Nanobody variants against the FDX-ACB domain of phenylalanine–tRNA ligase

The target was the FDX-ACB domain of the Corynebacterium efficiens phenylalanine–tRNA ligase beta subunit: SAFPALHQDIALVVDETVPAEQVRAVVEEGAGELVETVELFDVYRSEQLGEGKKSLAFSLLFRAPDRTLTDEEANVARLAAAELAKERLGAEMR

The starting binder was a 121-residue nanobody: EVQLVESGGGVVQPGGSLRLSCAASGFTIDDFVMYWYRQAAGIERELIARISPTGGTEYVDSVKGRFTISRDNSENTMYLQMNSLRAEDTGLYYCAARDLGGLLPGDGMYWGQGTLVTVSS

Residues are numbered sequentially along each chain, not by an antibody scheme. The site lay mostly on the target's strands, where H7, D9, D42, S55 and S59 mixed with the small A11 and A57 and the aromatic F41 and Y44. Target helices contributed Q48, L49, D71 and R78, and loops added S46 and R94.

In the starting model, CDR1 of the binder met target D9, F41 and Y44, while CDR2 met H7, D9, F41 and D42. CDR3 reached target Y44, Q48, S55 and R94, and the framework touched H7 and D71. All structures and changes in binding described here were computed, and none was measured. Each mutant was built on and compared with the best design up to that point, called the parent.

1. R50→S in CDR2, together with L100→V in CDR3, scored far below the parent. Binder R50 had formed a salt bridge with target D9, hydrogen-bonded to H7 and rested on F41. Binder L100 had lain against target Y44, its backbone bonded to S55. The mutant could not be placed reliably on the target, so there were no new contacts to interpret, and the loss could not be divided between the edits.

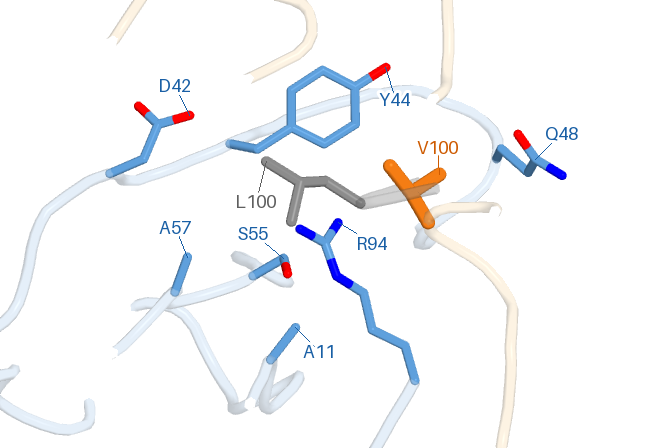
The L100→V edit near target A11, D42, Y44 and S55, with the old side chain gray, the new one orange and target residues blue. The close-ups each come from a single predicted structure, whose polar contacts are dashed; the text goes by what most predictions agree on, which may be fewer bonds.

2. With P53→S in CDR2, the modelled interface improved. The proline had only grazed target D42, whereas serine hydrogen-bonded to it through both side chain and backbone. Proline has neither a hydroxyl nor a backbone NH, so the gain probably came from offering donors to the carboxylate. This mutant became the parent.

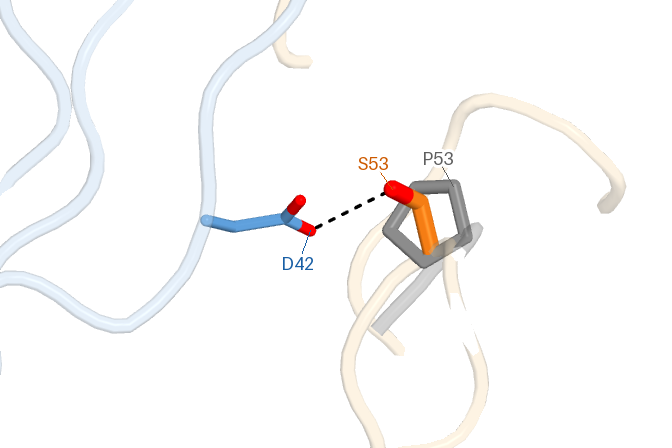
The P53→S edit beside target D42.

3. R50→Y in CDR2 weakened predicted binding. Tyrosine kept the contact with target F41 but gave up the arginine's salt bridge to D9 and its hydrogen bonds to H7 and S59. Binder R98 now paired with target D9, apparently without making up for those polar contacts.

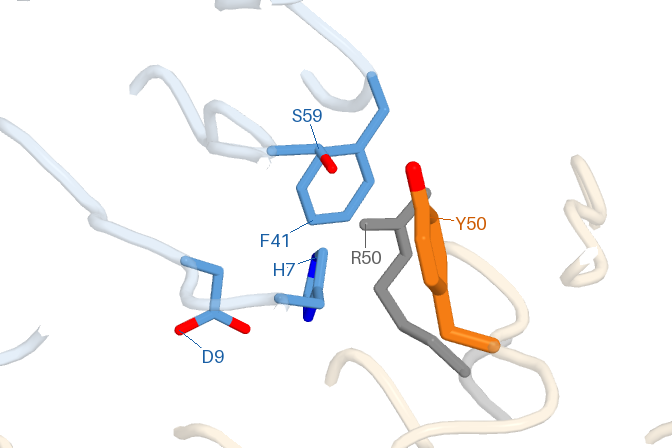
The R50→Y edit with target H7, D9, F41 and S59.

4. S53→K in CDR2 underperformed the parent in silico. Lysine formed a salt bridge with target D42 and lay against D42 and Y44, but the serine's hydrogen bonds were gone. New contacts from binder V60 to target H7 and from binder L100 to target A57 did not rescue it. Short hydrogen bonds seemed to suit this spot better than a charge on a long, flexible chain.

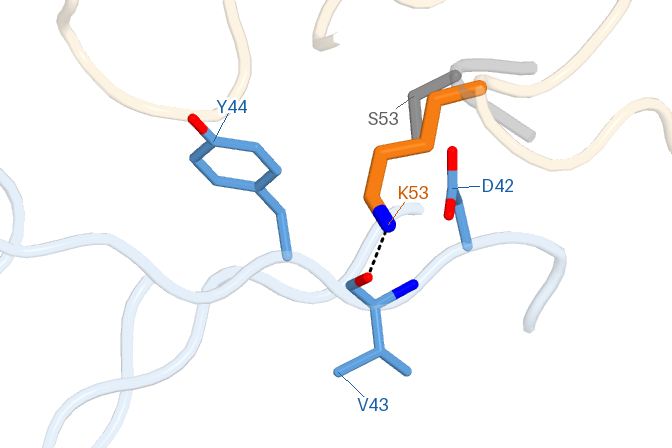
The S53→K edit beside target D42, V43 and Y44.

5. R50→T in CDR2 was predicted to be damaging. Like tyrosine, threonine still touched target F41 but lost the links to H7, D9 and S59, and binder R98 again paired with target D9. The same pattern from a large and a small neutral residue suggested that arginine's charge and hydrogen bonding mattered more than its bulk.

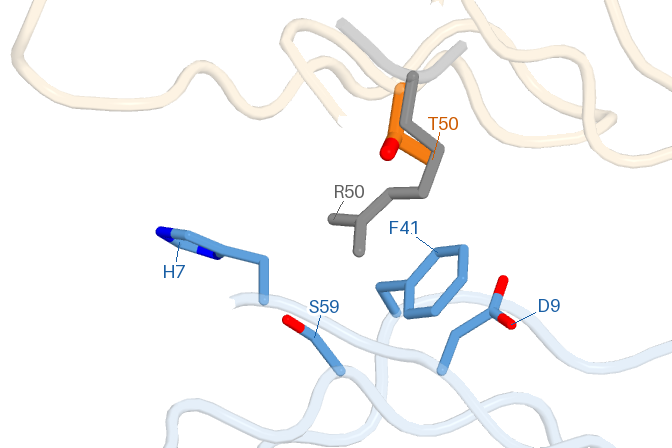
The R50→T edit with target H7, D9, F41 and S59.

6. R50→V in CDR2, combined with G102→Q in CDR3, scored below the parent. The nanobody adopted a different pose, with V50 against target L40 and none of the arginine's contacts left. Binder G102 had skimmed target R94, and the glutamine found no lasting partner. Losing R50 could account for the decline, though the edits were not separated.

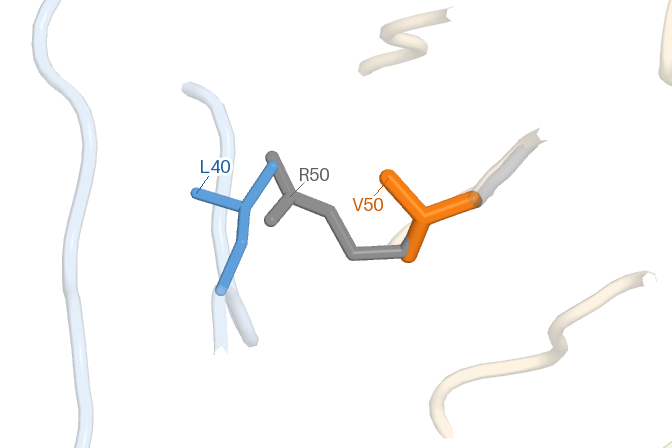
The R50→V edit near target L40, with the old binder laid onto the new pose.

7. G108→L in CDR3 was predicted to be tolerated, scoring about level with the parent. The glycine had been at the very edge of contact with target R94, and leucine made no persistent contact, so its nonpolar surface presumably went unused. A salt bridge appeared between binder D107 and target R78 without evident benefit. The edit was not kept.

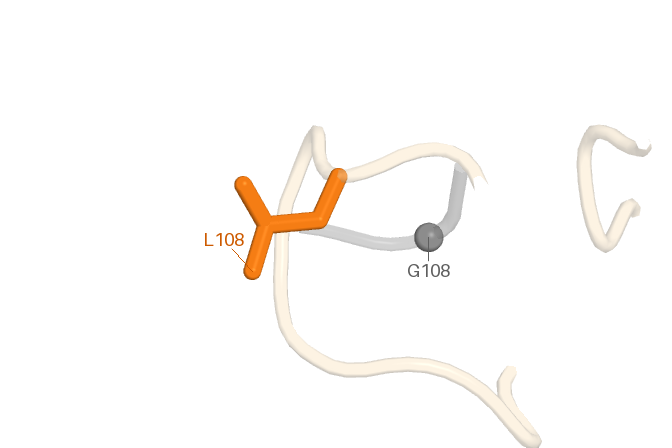
The G108→L edit, with the old binder laid onto the new pose and no target residue near enough to draw.

8. L100→I in CDR3 made predicted binding much stronger. Both isomers lay against target Y44 and kept the backbone hydrogen bond to S55, but isoleucine touched A11 where leucine had touched D42. Branching nearer the backbone may have fitted this small nonpolar patch better and steadied the loop, although the contact change was modest for so large a gain. I100 was carried forward.

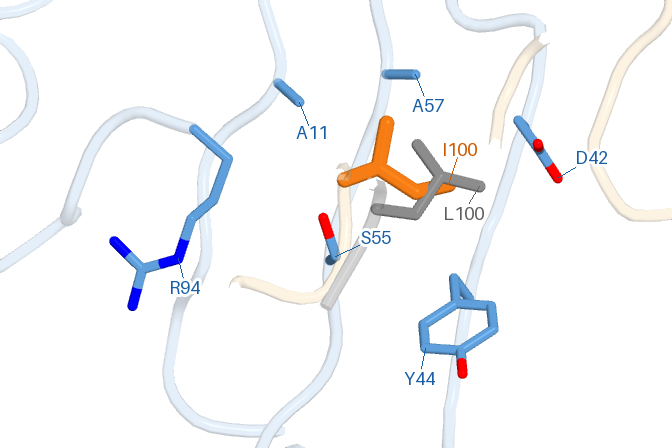
The L100→I edit among target A11, D42, Y44, S55 and A57.

9. S53→T and E58→F, both in CDR2, together outperformed the parent in silico. Threonine preserved the side-chain and backbone hydrogen bonds to target D42 and, with its extra methyl group, added packing against D42 and Y44. Binder E58 had lacked a stable partner, whereas phenylalanine settled against target H7. Either edit could have supplied the gain, and both passed into the new parent.

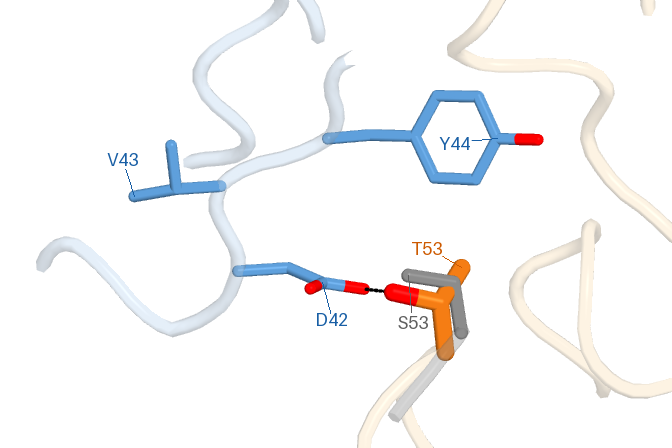
The S53→T edit beside target D42, V43 and Y44.

10. With I100→F and L104→F in CDR3, the modelled interface deteriorated sharply. In this parent, I100 touched target A11, D42 and Y44. The ring left D42 and spread onto target D9, I10 and A57, while binder 104 went from a glancing contact with target R94 to a backbone hydrogen bond. Other hydrogen bonds also appeared, but binder D31 lost target Y44 and binder S52 lost target D42. The extra bulk may have disturbed the seating of the neighbouring loops.

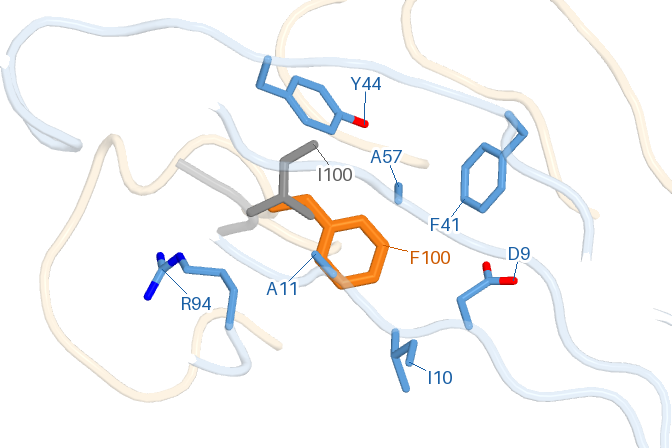
The I100→F edit among target D9, I10, A11, Y44 and A57.

11. D31→L in CDR1, paired with I100→H in CDR3, gave weaker predicted binding. The aspartate had rested on target Y44 and hydrogen-bonded to it, but leucine hardly reached that ring, and binder T53 lost it too. Histidine kept the isoleucine's contacts and added others, including hydrogen bonds to target D42 and S55. The looser hold on Y44 or the cost of burying a polar ring may have outweighed those additions.

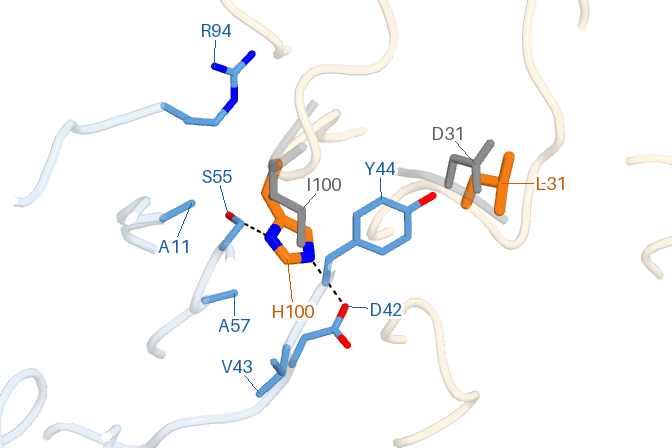
The I100→H and D31→L edits with target A11, D42, Y44, S55 and A57.

12. G102→A in CDR3 left predicted binding essentially unchanged. Alanine turned a marginal contact with target R94 into proper packing, and binder D99 gained a backbone hydrogen bond to the same arginine. There seemed to be room for a methyl group but little reward for it, and the parent kept its glycine.

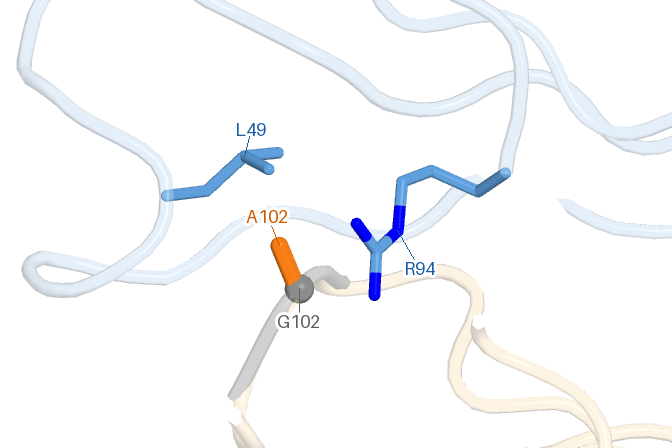
The G102→A edit near target L49 and R94.

13. S52→K in CDR2 with I100→V in CDR3 underperformed in silico. Lysine retained the serine's contacts with target F41 and D42 and added a hydrogen bond to the F41 backbone. Valine held on to target A11, Y44 and S55 but no longer reached D42. The shorter valine may have underfilled its site, or lysine may have been costly to confine where a serine had sat.

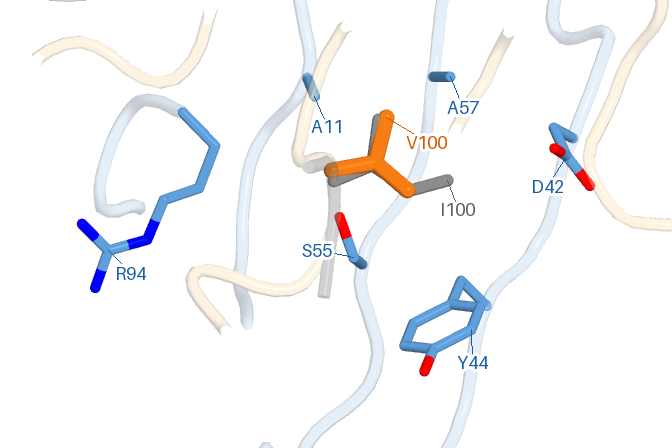
The I100→V edit among target A11, D42, Y44 and S55.

14. S52→K in CDR2 with G101→T in CDR3 scored far below the parent. Binder S52 had sat against target F41 and D42, and binder G101 had brushed target Y44, S46 and L49. No dependable model of the mutant complex emerged. Since K52 had allowed a defined pose in mutant 13, suspicion fell on threonine replacing a small, flexible glycine, but that edit was not tested alone.

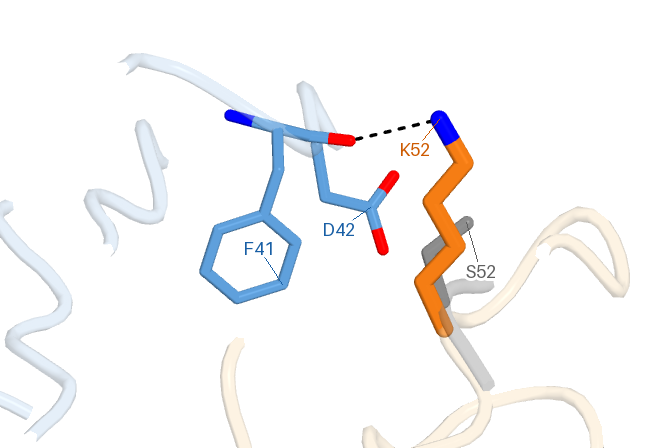
The S52→K edit beside target F41 and D42.

15. The CDR2 pair R50→Y and F58→W was predicted to be severely damaging. Tyrosine again kept target F41 and surrendered the D9 salt bridge to binder R98. Tryptophan failed to maintain the phenylalanine's contact with target H7, and binder S52 slipped off target F41. The drop exceeded that for R50→Y alone, suggesting an added cost from the larger ring, although the parents differed.

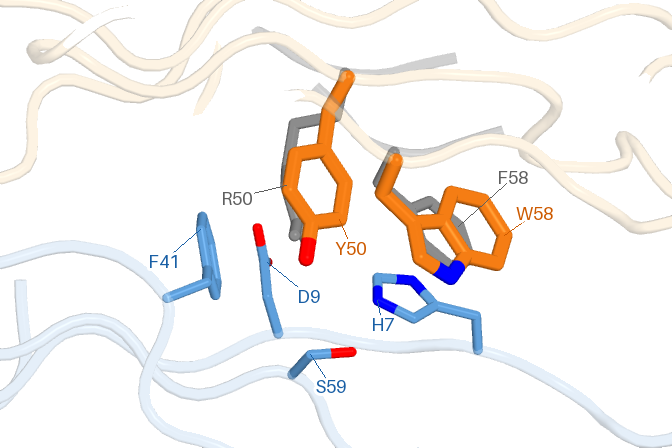
The R50→Y and F58→W edits with target H7, D9, F41 and S59.

16. I100→A in CDR3 made predicted binding much weaker. The backbone hydrogen bond to target S55 survived, but the packing against A11, D42 and Y44 vanished. New contacts from binder R98 to the target R94 backbone and from binder L103 to target Y44 did not compensate. As a single edit, this was the clearest evidence that position 100 needed enough side chain to fill its site.

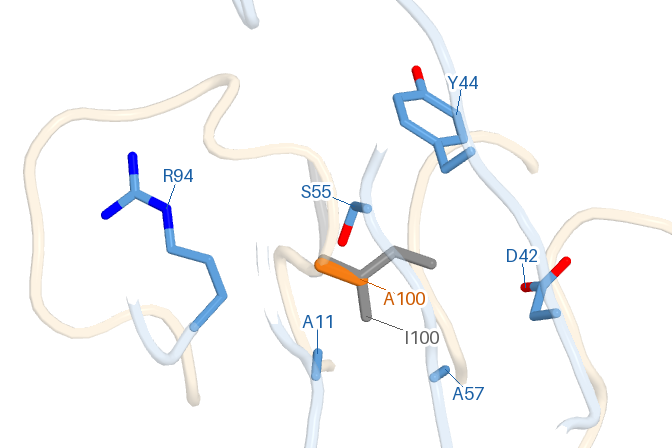
The I100→A edit among target A11, D42, Y44 and S55.

17. Y35→R in CDR1 with L103→Q in CDR3 greatly underperformed the parent in silico. The tyrosine's hydrogen bond and packing with target D9 gave way to a salt bridge. Glutamine replaced the leucine's packing against target Q48 with hydrogen bonds to Y44 and Q48. Binder R98 also paired with target D9, already the partner of binder R50, so crowded positive charge was one possible cause and lost packing another.

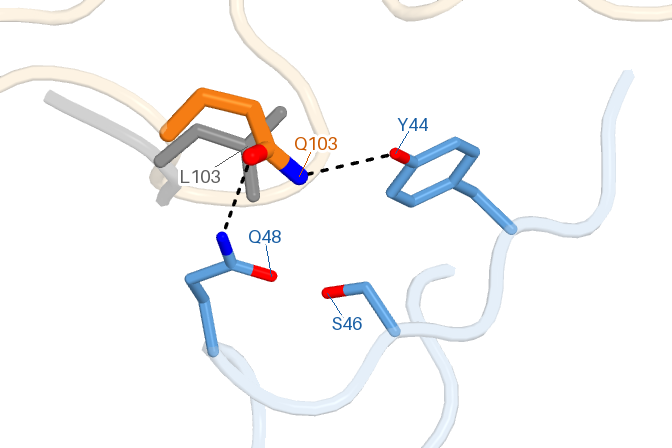
The L103→Q edit near target Y44, S46 and Q48.

18. With D31→F in CDR1 and I100→R in CDR3, the modelled interface deteriorated greatly. Phenylalanine still lay against target Y44 but could not hydrogen-bond to it, and binder T53 lost its contact with that ring. Arginine formed a salt bridge with target D42 and kept Y44, while losing A11 and the backbone bond to S55. As in mutant 4, a charge pair with D42 seemed a poor trade, though here the edits were confounded.

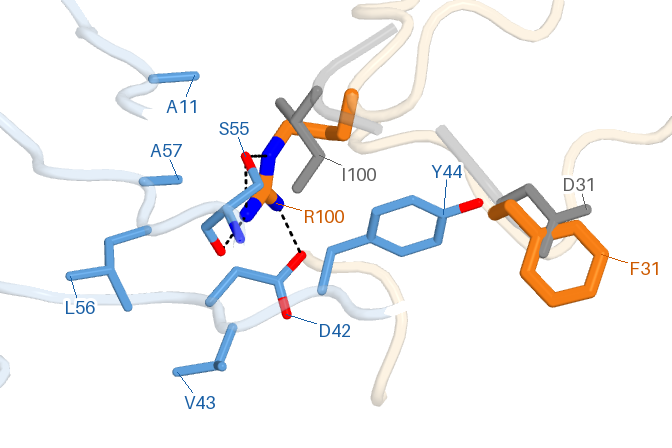
The I100→R and D31→F edits with target A11, D42, Y44 and S55.

19. D99→E in CDR3 scored far below the parent. The aspartate had formed a salt bridge with target R94, whereas glutamate lost it and made only faint contact with Q48. Binder T53 also came away from target Y44, and new hydrogen bonds from binder R50 and G102 did not restore the balance. With the charge unchanged, the extra methylene probably put the carboxylate out of position.

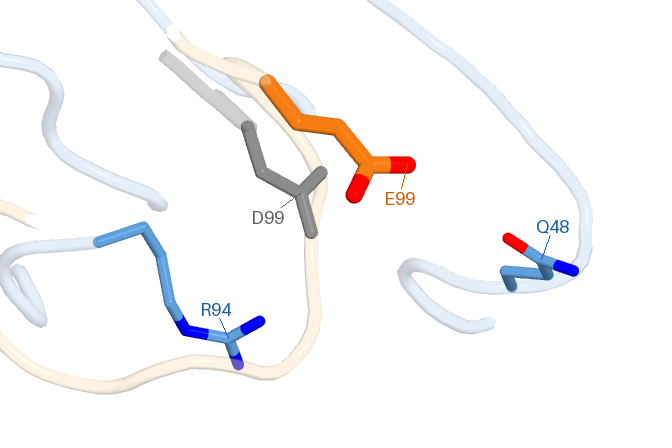
The D99→E edit near target Q48 and R94.

The best design overall was mutant 9, which differed from the start by P53→T, E58→F and L100→I. It scored far above the starting nanobody, and its interface was predicted with confidence.

Its sequence was: EVQLVESGGGVVQPGGSLRLSCAASGFTIDDFVMYWYRQAAGIERELIARISTTGGTFYVDSVKGRFTISRDNSENTMYLQMNSLRAEDTGLYYCAARDIGGLLPGDGMYWGQGTLVTVSS

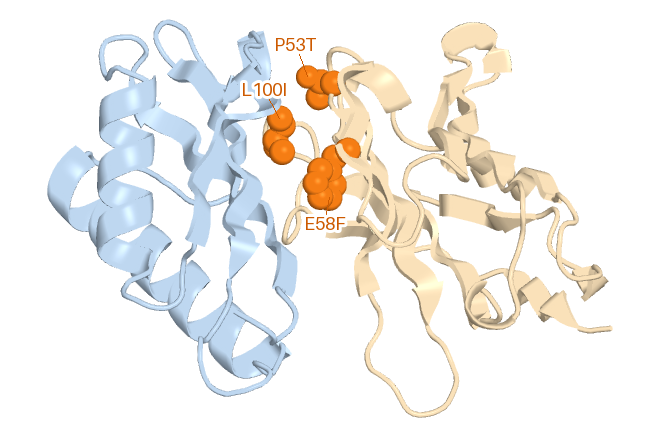
The whole final complex, with the target pale blue, the binder pale orange and side chains that differ from the start as orange spheres.

For this target, the predictions favored a medium-sized, branched, nonpolar side chain at binder position 100, seated against target A11, D42 and Y44 with its backbone bonded to S55. Isoleucine scored far above both leucine and alanine. Valine, phenylalanine, histidine and arginine appeared only in losing pairs of edits, so the case against each was less direct.

Around that packing, they favored closely matched polar partners. Binder 50 did best as arginine facing target D9, and every mutant lacking it fell back. Binder 99 did far better as aspartate than as glutamate opposite target R94. Binder 53 suited a small hydroxyl residue that could hydrogen-bond to target D42 through side chain and backbone. With less certainty, because they changed only alongside other edits, the models supported binder F58 against target H7, binder D31 against target Y44 and binder Y35 against target D9, as well as keeping binder S52, G101 and L103.

The predictions gave no reason to enlarge binder G102 or G108. They argued against trading close hydrogen bonds for long basic side chains near target D42 and, more tentatively, against adding bulk at binder 100 or more positive charge around target D9. Many mutants gained contacts and still scored lower, so the fit of each side chain appeared to matter more than how much of the target it touched.